# Designing a minibinder against a helix-turn-helix protein from Kineococcus xinjiangensis

Target, helix-turn-helix protein from Kineococcus xinjiangensis: MAPEPLRWLKAVEAALATSGRRADFIRNASRTAGALTASINDDGVTCATWDDLVAATGCSRRRVAEHVAWLRAAGWLHRQAQTPPRQTGYRLSRPDTPSKRS

Starting binder, a 64-residue minibinder: MSPSEEEDIAELEDIYRRMKAAIAAGDDRRLRFWWRRFQAFVRANGPRASPRLARLMYEYLLDL

Folding the sequences together gives this model.
């Protein structure tokens, strides 16, 4: 079975591909997701710093923040309790659309 | 580019090739092995990678 972080990344890529966003956003947000995934710890929390995300994409900090905001709004990231100021510290999650239906 | 950066890029390319081959073969055990090698590579090199190496690490990952 493929590693869970890689399955998460592929699911994110698929969601971005159908998001309706511009191609450059899709490409760069995918790189942001890749960086978050590559630094995942055993608890499912990414150790990627914001500087890591900027380096991974070549995008400004503001653009990277937009990628993360999209990922959070779409249910791919959940904020953890306490994180160091420079670390992202998000838990990788999957949007569970069926669980939101009554 | 420095000789150590060339060695790092060559190692990254090898890990990428190995993961790509495991995917093509449908070999989940081998993919898991090389995925762990990729993560170790990123942990060892990511915080201090040159801009070029950093971009390659994630471009290869996304090309899987």
């Amino acid at each position: 079975m493929a590693p869970e972080p890689l399955r998460w990344l592929k699911a994110v890529e698929a969601a971005l591909a159908t998001s309706g966003r511009r191609a450059d956003f899709i490409r760069n947000a995918s790189r942001t997701a890749g960086a978050l995934t590559a630094s995942i710890n055993d608890d499912g929390v990414t150790c990627a710093t914001w500087d890591d995300l900027v380096a991974a994409t070549g995008c400004s900090r503001r653009r990277v923040a937009e990628h993360v905001a999209w990922l959070r709004a779409a249910g791919w990231l959940h904020r953890q309790a306490q994180t160091p100021p420079r670390q992202t510290g998000y838990r990788l999650s999957r949007p569970d659309t069926p669980s939101k239906r009554s | 580019m420095s000789p150590s950066e060339e060695e790092d890029i060559a190692e990254l390319e090898d890990i990428y090739r190995r993961m790509k081959a495991a995917i093509a073969a449908g070999d989940d055990r081998r993919l898991r092995f090389w995925w762990r090698r990729f993560q170790a590579f990123v942990r060892a090199n990511g915080p201090r990678a040159s801009p070029r190496l950093a971009r390659l690490m994630y471009e290869y990952l996304l090309d899987l």

Every structure here is modelled, and the effect of each sequence change is inferred from how a structure prediction model rates the interface, not measured in a laboratory.

## Helices 2 and 3 against the target's first residues and helices

Problem: Take R55, on the binder's helix 3. It only grazes the target's A56, despite its long, charged side chain. Change it to the small, polar serine, R55S. Is the R55S variant a stronger binder?

Solution: Yes, it is predicted to be stronger, and R55S is carried forward. The new S55 makes just as slight a contact, now with the target's R31. The contacts therefore don't account for the gain. Perhaps a long, charged side chain is simply not needed beside the target's alanines.

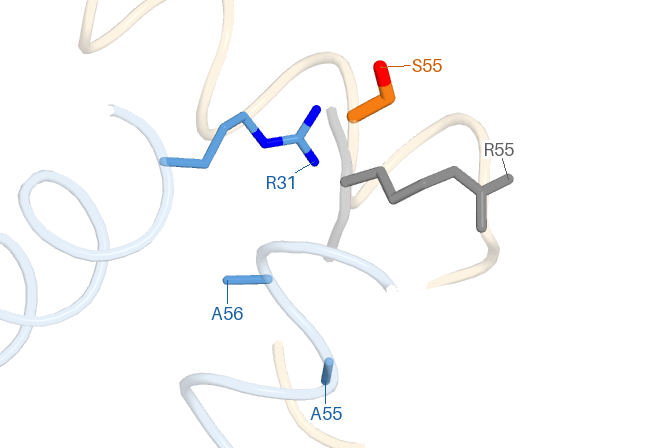
The R55S change, with the old side chain in gray, the new one in orange and the target's R31, A55 and A56 in blue. Throughout, dashed lines are the polar contacts of just the one model drawn; the text counts only contacts that most of the models share.

Problem: Two aromatic residues change together, W35I on helix 2 and Y58T on helix 3. W35 lies across the target's P3, P5, L6, T37 and A38, while Y58 covers its G34, A35 and A56. How is binding affected by W35I with Y58T?

Solution: Negatively, and by a large margin, according to the prediction. The model no longer settles on one way of docking this variant, so there are no new contacts to interpret. Both replacements are smaller and lack an aromatic ring, which probably leaves much of the target's nonpolar surface uncovered. The pair can't tell us which loss matters more. The parent sequence stays.

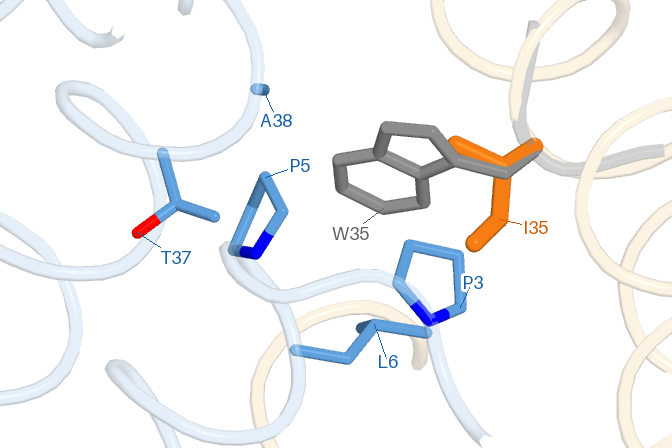
The W35I change, with the variant laid onto the earlier design's pose, beside the target's P3, P5, L6, T37 and A38.

Problem: Now move to the start of helix 2. D28 hydrogen-bonds to the backbone of the target's M1 and A2 and packs against M1. G26, in the loop just before, has no lasting contact with the target. Would G26D with D28E be considered an affinity-maturing change?

Solution: No, affinity is expected to stay flat, and the parent sequence is kept. D26 now hydrogen-bonds to the backbone of M1, while E28 keeps its packing on M1 but loses its hydrogen bonds. The likely reading is an even trade: one acidic side chain takes over part of the other's job.

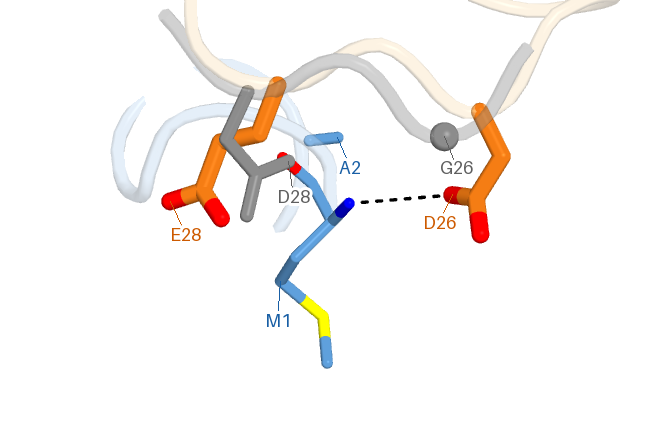
The G26D and D28E changes beside the target's M1 and A2.

## The polar side of helix 2 and the length of helix 3

Problem: Four changes arrive at once: R32L, W34F and Q39R on helix 2, and S55R on helix 3, which restores the original residue. Q39 is the busiest of them, hydrogen-bonding to the backbone of the target's A38 and I40. R32 brushes P3, S55 brushes R31, and W34 has no steady contact. Is this variant a stronger binder?

Solution: No, it is predicted to be a weaker binder, so none of the four is kept. Yet R39 looks busy: it hydrogen-bonds to the backbone of the target's I40 and N41 and forms a salt bridge with D42. The binder's L61 also gains packing on A38. L32 and F34 make no steady contact, and R55 merely brushes A56. These contacts don't explain the loss, and the blame can't be assigned to any one change.

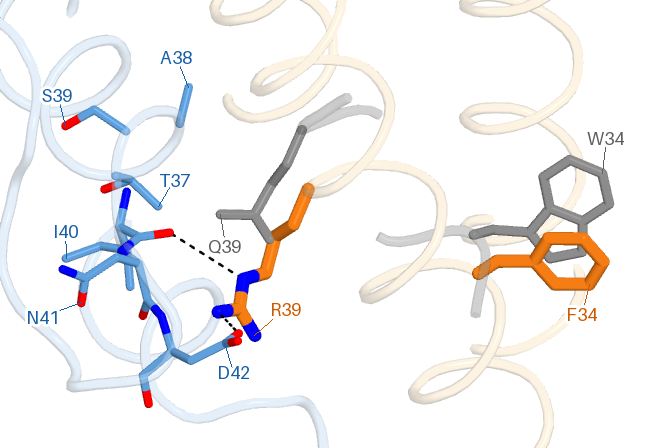
The W34F and Q39R changes near the target's T37, A38, S39, I40, N41 and D42.

Problem: Near the end of helix 3, L61 packs against the target's L9 and G34, and D63 lightly touches its K10. Shorten the first and neutralize the second. How is binding affected by L61A with D63S?

Solution: Negatively again, with a large predicted loss, and the parent sequence stands. The model offers no dependable pose for this variant. Alanine is much smaller than leucine, so it probably can't fill the space against the target's L9. D63S comes along too, so its share remains unknown.

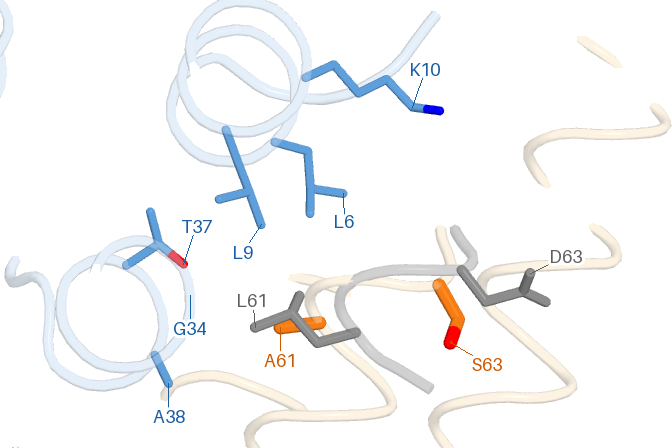
The L61A and D63S changes near the target's L6, L9, K10, G34, T37 and A38.

Problem: A54 sits on helix 3, one position before S55, and makes only a slight contact with the target's R31. Would A54T be considered an affinity-maturing change?

Solution: Yes, it is predicted to mature affinity, and T54 joins the parent sequence. The new side chain packs against the target's A56. Threonine is a little larger than alanine, which plausibly lets it cover more of this small-residue surface. Since the change is made alone, the predicted gain belongs to it.

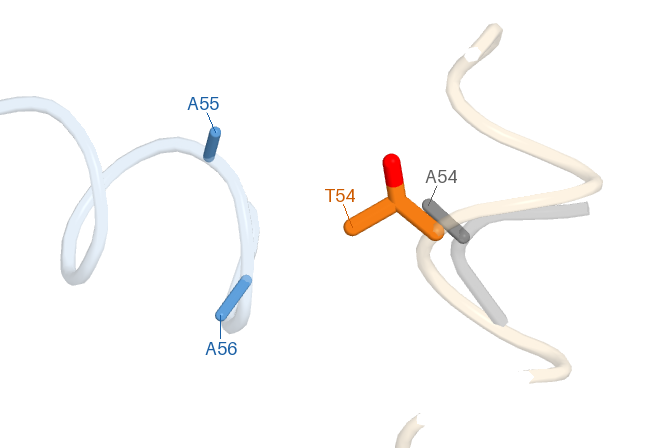
The A54T change beside the target's A55 and A56.

Problem: E59, on helix 3, has no steady contact in the current parent sequence, though it pairs with the target's R31 in the starting design. R32, on helix 2, just brushes the target's P3. Change both: R32A and E59D. Is this variant a stronger binder?

Solution: Yes, stronger by prediction, and both changes are carried forward. D59 forms a salt bridge with the target's R31, while A32 still only brushes P3. There is a cost: Y58 no longer packs on R31, nor L64 on L6. The recovered charge pairing is a reasonable explanation for the gain, but R32A may contribute as well.

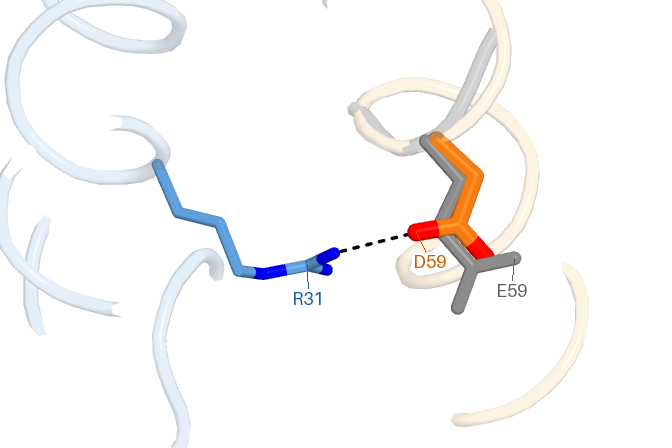
The E59D change beside the target's R31.

## The nonpolar middle: W35, V42 and the leucines

Problem: Return to W35, packed against the target's P3, P5, L6 and T37. This time it keeps an aromatic ring, a smaller one, in W35F. Alongside comes A24N on helix 1, where A24 makes no steady target contact. How is binding affected?

Solution: It isn't, really; the prediction is about level, and the parent sequence stays. F35 packs on the target's P5 and L6 but gives up P3 and T37, and N24 still has no steady contact. Perhaps a nonpolar ring against P5 and L6 supplies most of what this position needs.

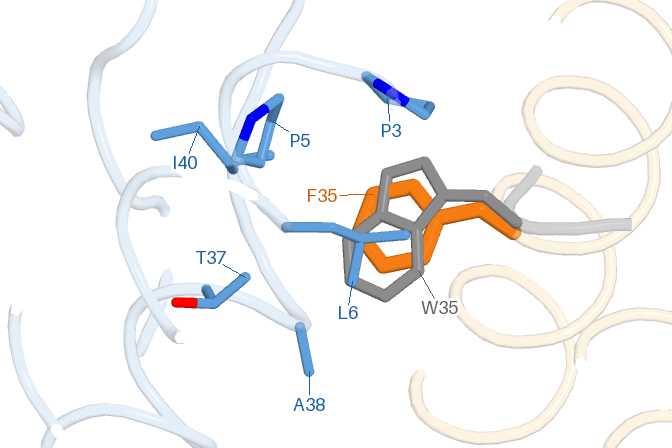
The W35F change near the target's P3, P5, L6, T37, A38 and I40.

Problem: Four changes fall across the nonpolar surface: F38Y and V42T on helix 2, L61F and L62R on helix 3. F38 grazes the target's A38 and V42 packs on it. L61 packs on L9 and G34, and L62 on L9, E13, S30 and R31. Would this set be considered affinity-maturing?

Solution: No, it is predicted to erode affinity severely, and it is dropped. No trustworthy pose emerges. One plausible cause is L62R, which places a positive charge near the target's R31 and against its nonpolar L9. With four changes together, that remains a suspicion.

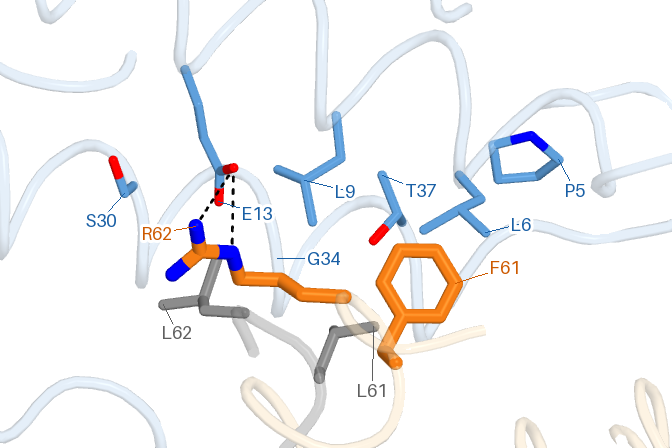
The L61F and L62R changes near the target's P5, L6, L9, E13, S30, G34 and T37.

Problem: V42 packs on the target's A38, and D59 holds its salt bridge with R31. Replace them with larger nonpolar residues, V42L and D59W. Is this variant a stronger binder?

Solution: No, it is a far weaker binder in the prediction, and the parent sequence stays. L42 only skims A38, and W59 finds no steady contact, although T54 gains packing on A56. Tryptophan carries no negative charge to pair with R31, which probably accounts for part of the loss. V42L may account for some too.

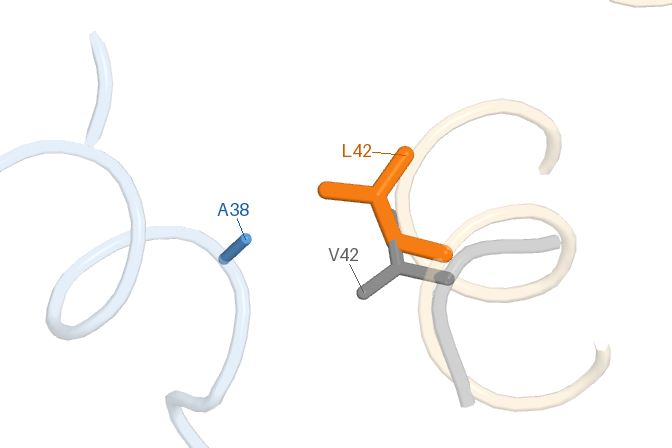
The V42L change beside the target's A38.

Problem: Four more changes: L31K and W35N on helix 2, T54Y on helix 3, and L64D in the tail. L31 packs on the target's A2, P3 and L6, and W35 on P3, P5, L6 and T37. T54 packs on A55, and L64 touches L6 and K10 lightly. How is binding affected?

Solution: Negatively, with another large predicted loss, so nothing is kept. The model can't place the variant reliably. Charged or polar side chains now face a largely nonpolar patch, a poor match that likely hurts. The separate contributions can't be untangled.

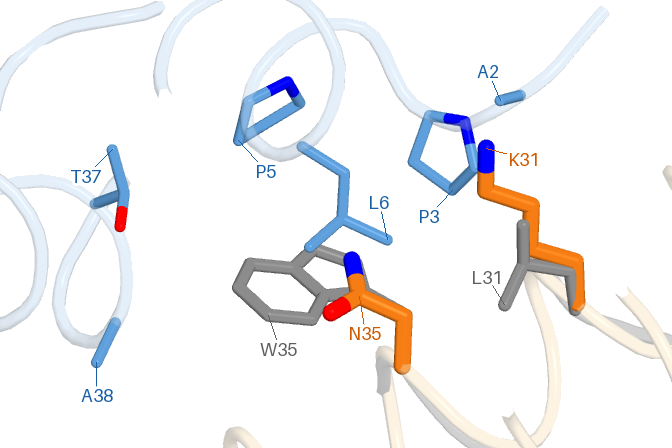
The L31K and W35N changes, with the variant laid onto the earlier design's pose, near the target's A2, P3, P5, L6, T37 and A38.

## The end of helix 2 and the C-terminal leucines

Problem: W35F returns, now with N45T and G46R near the end of helix 2 and M57I on helix 3. W35 still packs on the target's P3, P5, L6 and T37. The other three old residues have no steady target contact. Would this set be considered affinity-maturing?

Solution: Yes, it is predicted to mature affinity, and all four changes enter the parent sequence. R46 makes a salt bridge with the target's D52, packs on it, and hydrogen-bonds to S39. F35 keeps P5 and L6, T45 and I57 remain without steady contact, and V42 loses its packing on A38. The new pairing of opposite charges is the likeliest source of the gain, though no variant tests G46R alone.

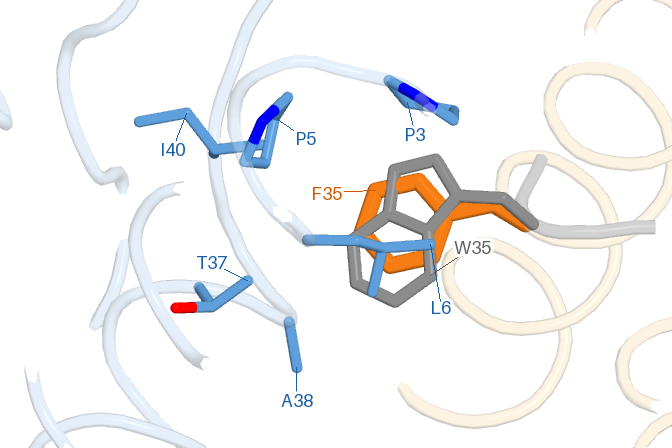
The W35F change near the target's P3, P5, L6, T37, A38 and I40.

Problem: L64, the binder's last residue, packs on the target's L6. Swap it for a long, charged side chain. Is the L64R variant a stronger binder?

Solution: No, it is predicted to be weaker, and L64 stays. R64 makes no steady contact. Elsewhere, F35 gains packing on the target's T37 and the binder's R36 forms a salt bridge with D42, but these don't make up the difference. A charged arginine is probably a poor partner for the nonpolar L6.

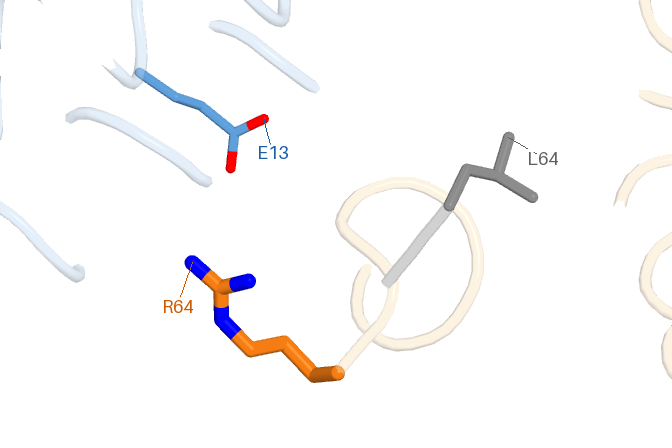
The L64R change near the target's E13, with the old binder laid onto the new pose.

Problem: L61 and L62 change again, without F38 or V42 this time, and L62 takes a negative charge. L61 packs on the target's L9 and G34, L62 on L9, E13, S30 and R31. How is binding affected by L61F with L62E?

Solution: Negatively, by a wide predicted margin, and both leucines remain. Once more the model commits to no pose. Changing this pair is evidently enough for a large loss. A charged E62 probably can't replace leucine's nonpolar packing on L9, but L61F can't be cleared.

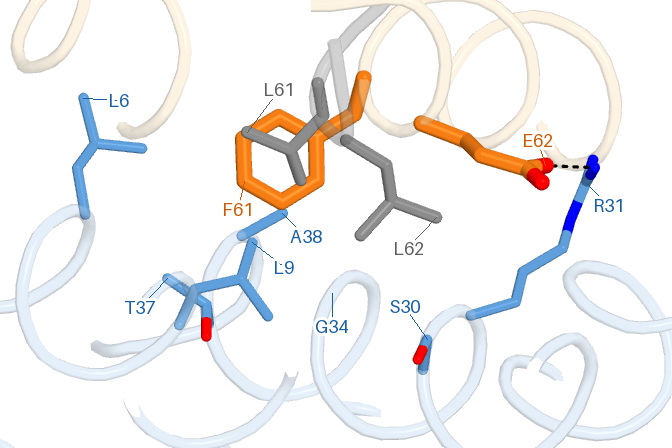
The L61F and L62E changes near the target's L6, L9, S30, R31, G34, T37 and A38.

Problem: Four contact residues change: D28F, D59S, L62K and L64R. D28 hydrogen-bonds to the backbone of the target's M1 and A2 and packs on M1. D59 pairs with R31, L62 packs on L9, E13, S30 and R31, and L64 packs on L6. Would this be considered affinity-maturing?

Solution: No, it is predicted to erode affinity heavily, and the parent sequence is kept. No firm pose results. L64R is already expected to weaken binding by itself, though less drastically. Removing both acidic side chains probably adds to the damage, since neither replacement carries their charge.

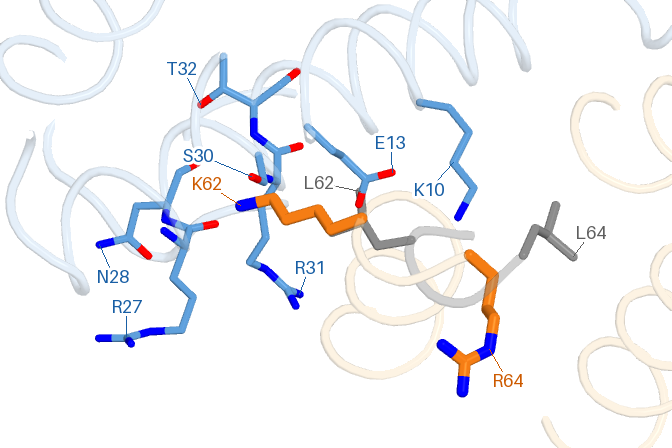
The L62K and L64R changes, with the variant laid onto the earlier design's pose, near the target's K10, E13, R27, N28, S30, R31 and T32.

## Helix 2 beside the target's A38, S39 and D52

Problem: Q39 hydrogen-bonds to the backbone of the target's A38 and I40 and packs on A38. Give it a large aromatic side chain instead. Is the Q39W variant a stronger binder?

Solution: No, it is a much weaker binder by prediction, and Q39 stays. W39 packs on the target's T37 and A38 but loses both hydrogen bonds. R46 also loses its bond to S39, while the backbone of the binder's L62 gains one to K10. Added nonpolar bulk apparently doesn't repay the lost polar contacts.

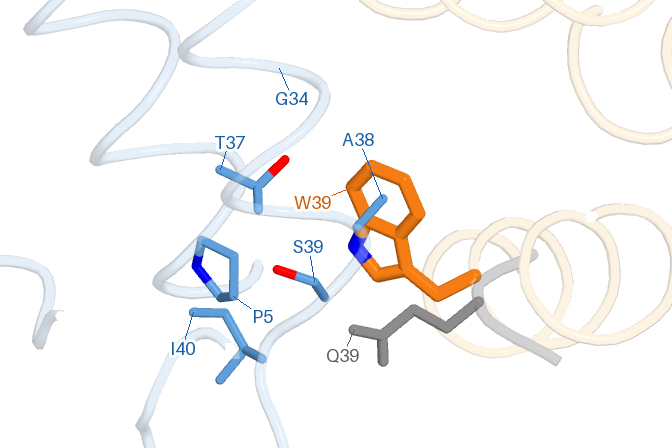
The Q39W change near the target's P5, G34, T37, A38, S39 and I40.

Problem: R46 pairs with the target's D52, packs on it, and hydrogen-bonds to S39. Lysine keeps the positive charge in a different shape. How is binding affected by R46K?

Solution: It isn't, really; predicted binding is about the same, and the parent sequence keeps R46. K46 retains the salt bridge and packing with D52 but not the hydrogen bond to S39. The shared positive charge is probably what counts most here.

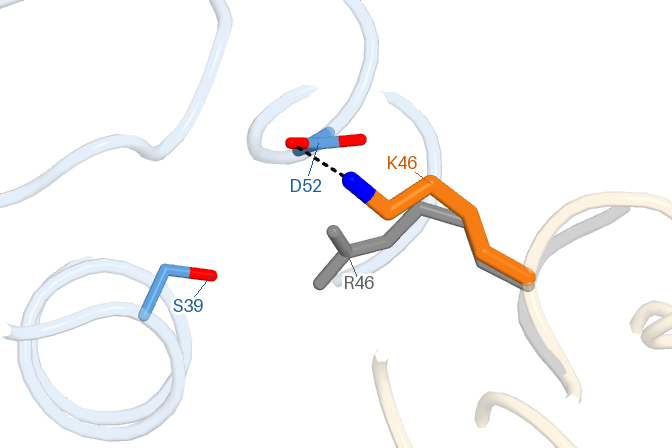
The R46K change beside the target's S39 and D52.

## The complete interface

The best design overall is the last parent sequence, carrying R32A, W35F, N45T, G46R, A54T, R55S, M57I and E59D. It is predicted to be far better than the starting binder, with a confident modelled interface.

Final binder: MSPSEEEDIAELEDIYRRMKAAIAAGDDRRLAFWFRRFQAFVRATRPRASPRLTSLIYDYLLDL

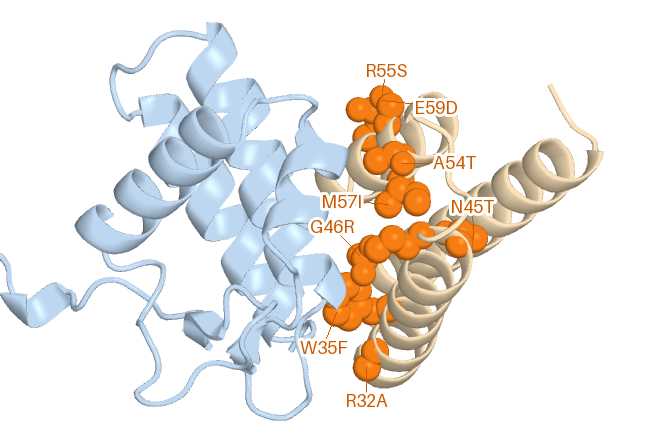
The whole final complex, with the target in pale blue, the binder in pale orange and the side chains that differ from the start as orange spheres.

## What this target wants from a binder

The predictions favor a nonpolar center with selected polar contacts around it. L31, F35, L61, L62 and L64 face the target's A2, P3, P5, L6, L9 and G34. Position 35 tolerates tryptophan or phenylalanine, while the variants with isoleucine or asparagine there fare badly in company. Leucine is the safest choice at 61 and 62: every variant that alters either is predicted to lose heavily, though never through a single change. At 64, arginine alone is unfavorable. Y58 covers G34, A35 and A56, but its one replacement comes paired with W35I.

Around that center, the polar side chains have particular partners. Q39 suits the exposed backbone at A38 and I40, and tryptophan is a clear choice to avoid. An acid at 59 suits R31, with aspartate present in the best design. A positive charge at 46 suits D52, as arginine or lysine. Near M1, an acid at 28 fits, and glutamate is tolerated alongside G26D. Small polar residues serve well at 54 and 55.

The predictions therefore favor keeping the leucines, matching charges to R31 and D52, and avoiding charged side chains against the nonpolar patch. Where changes were only tried together, their separate effects remain open.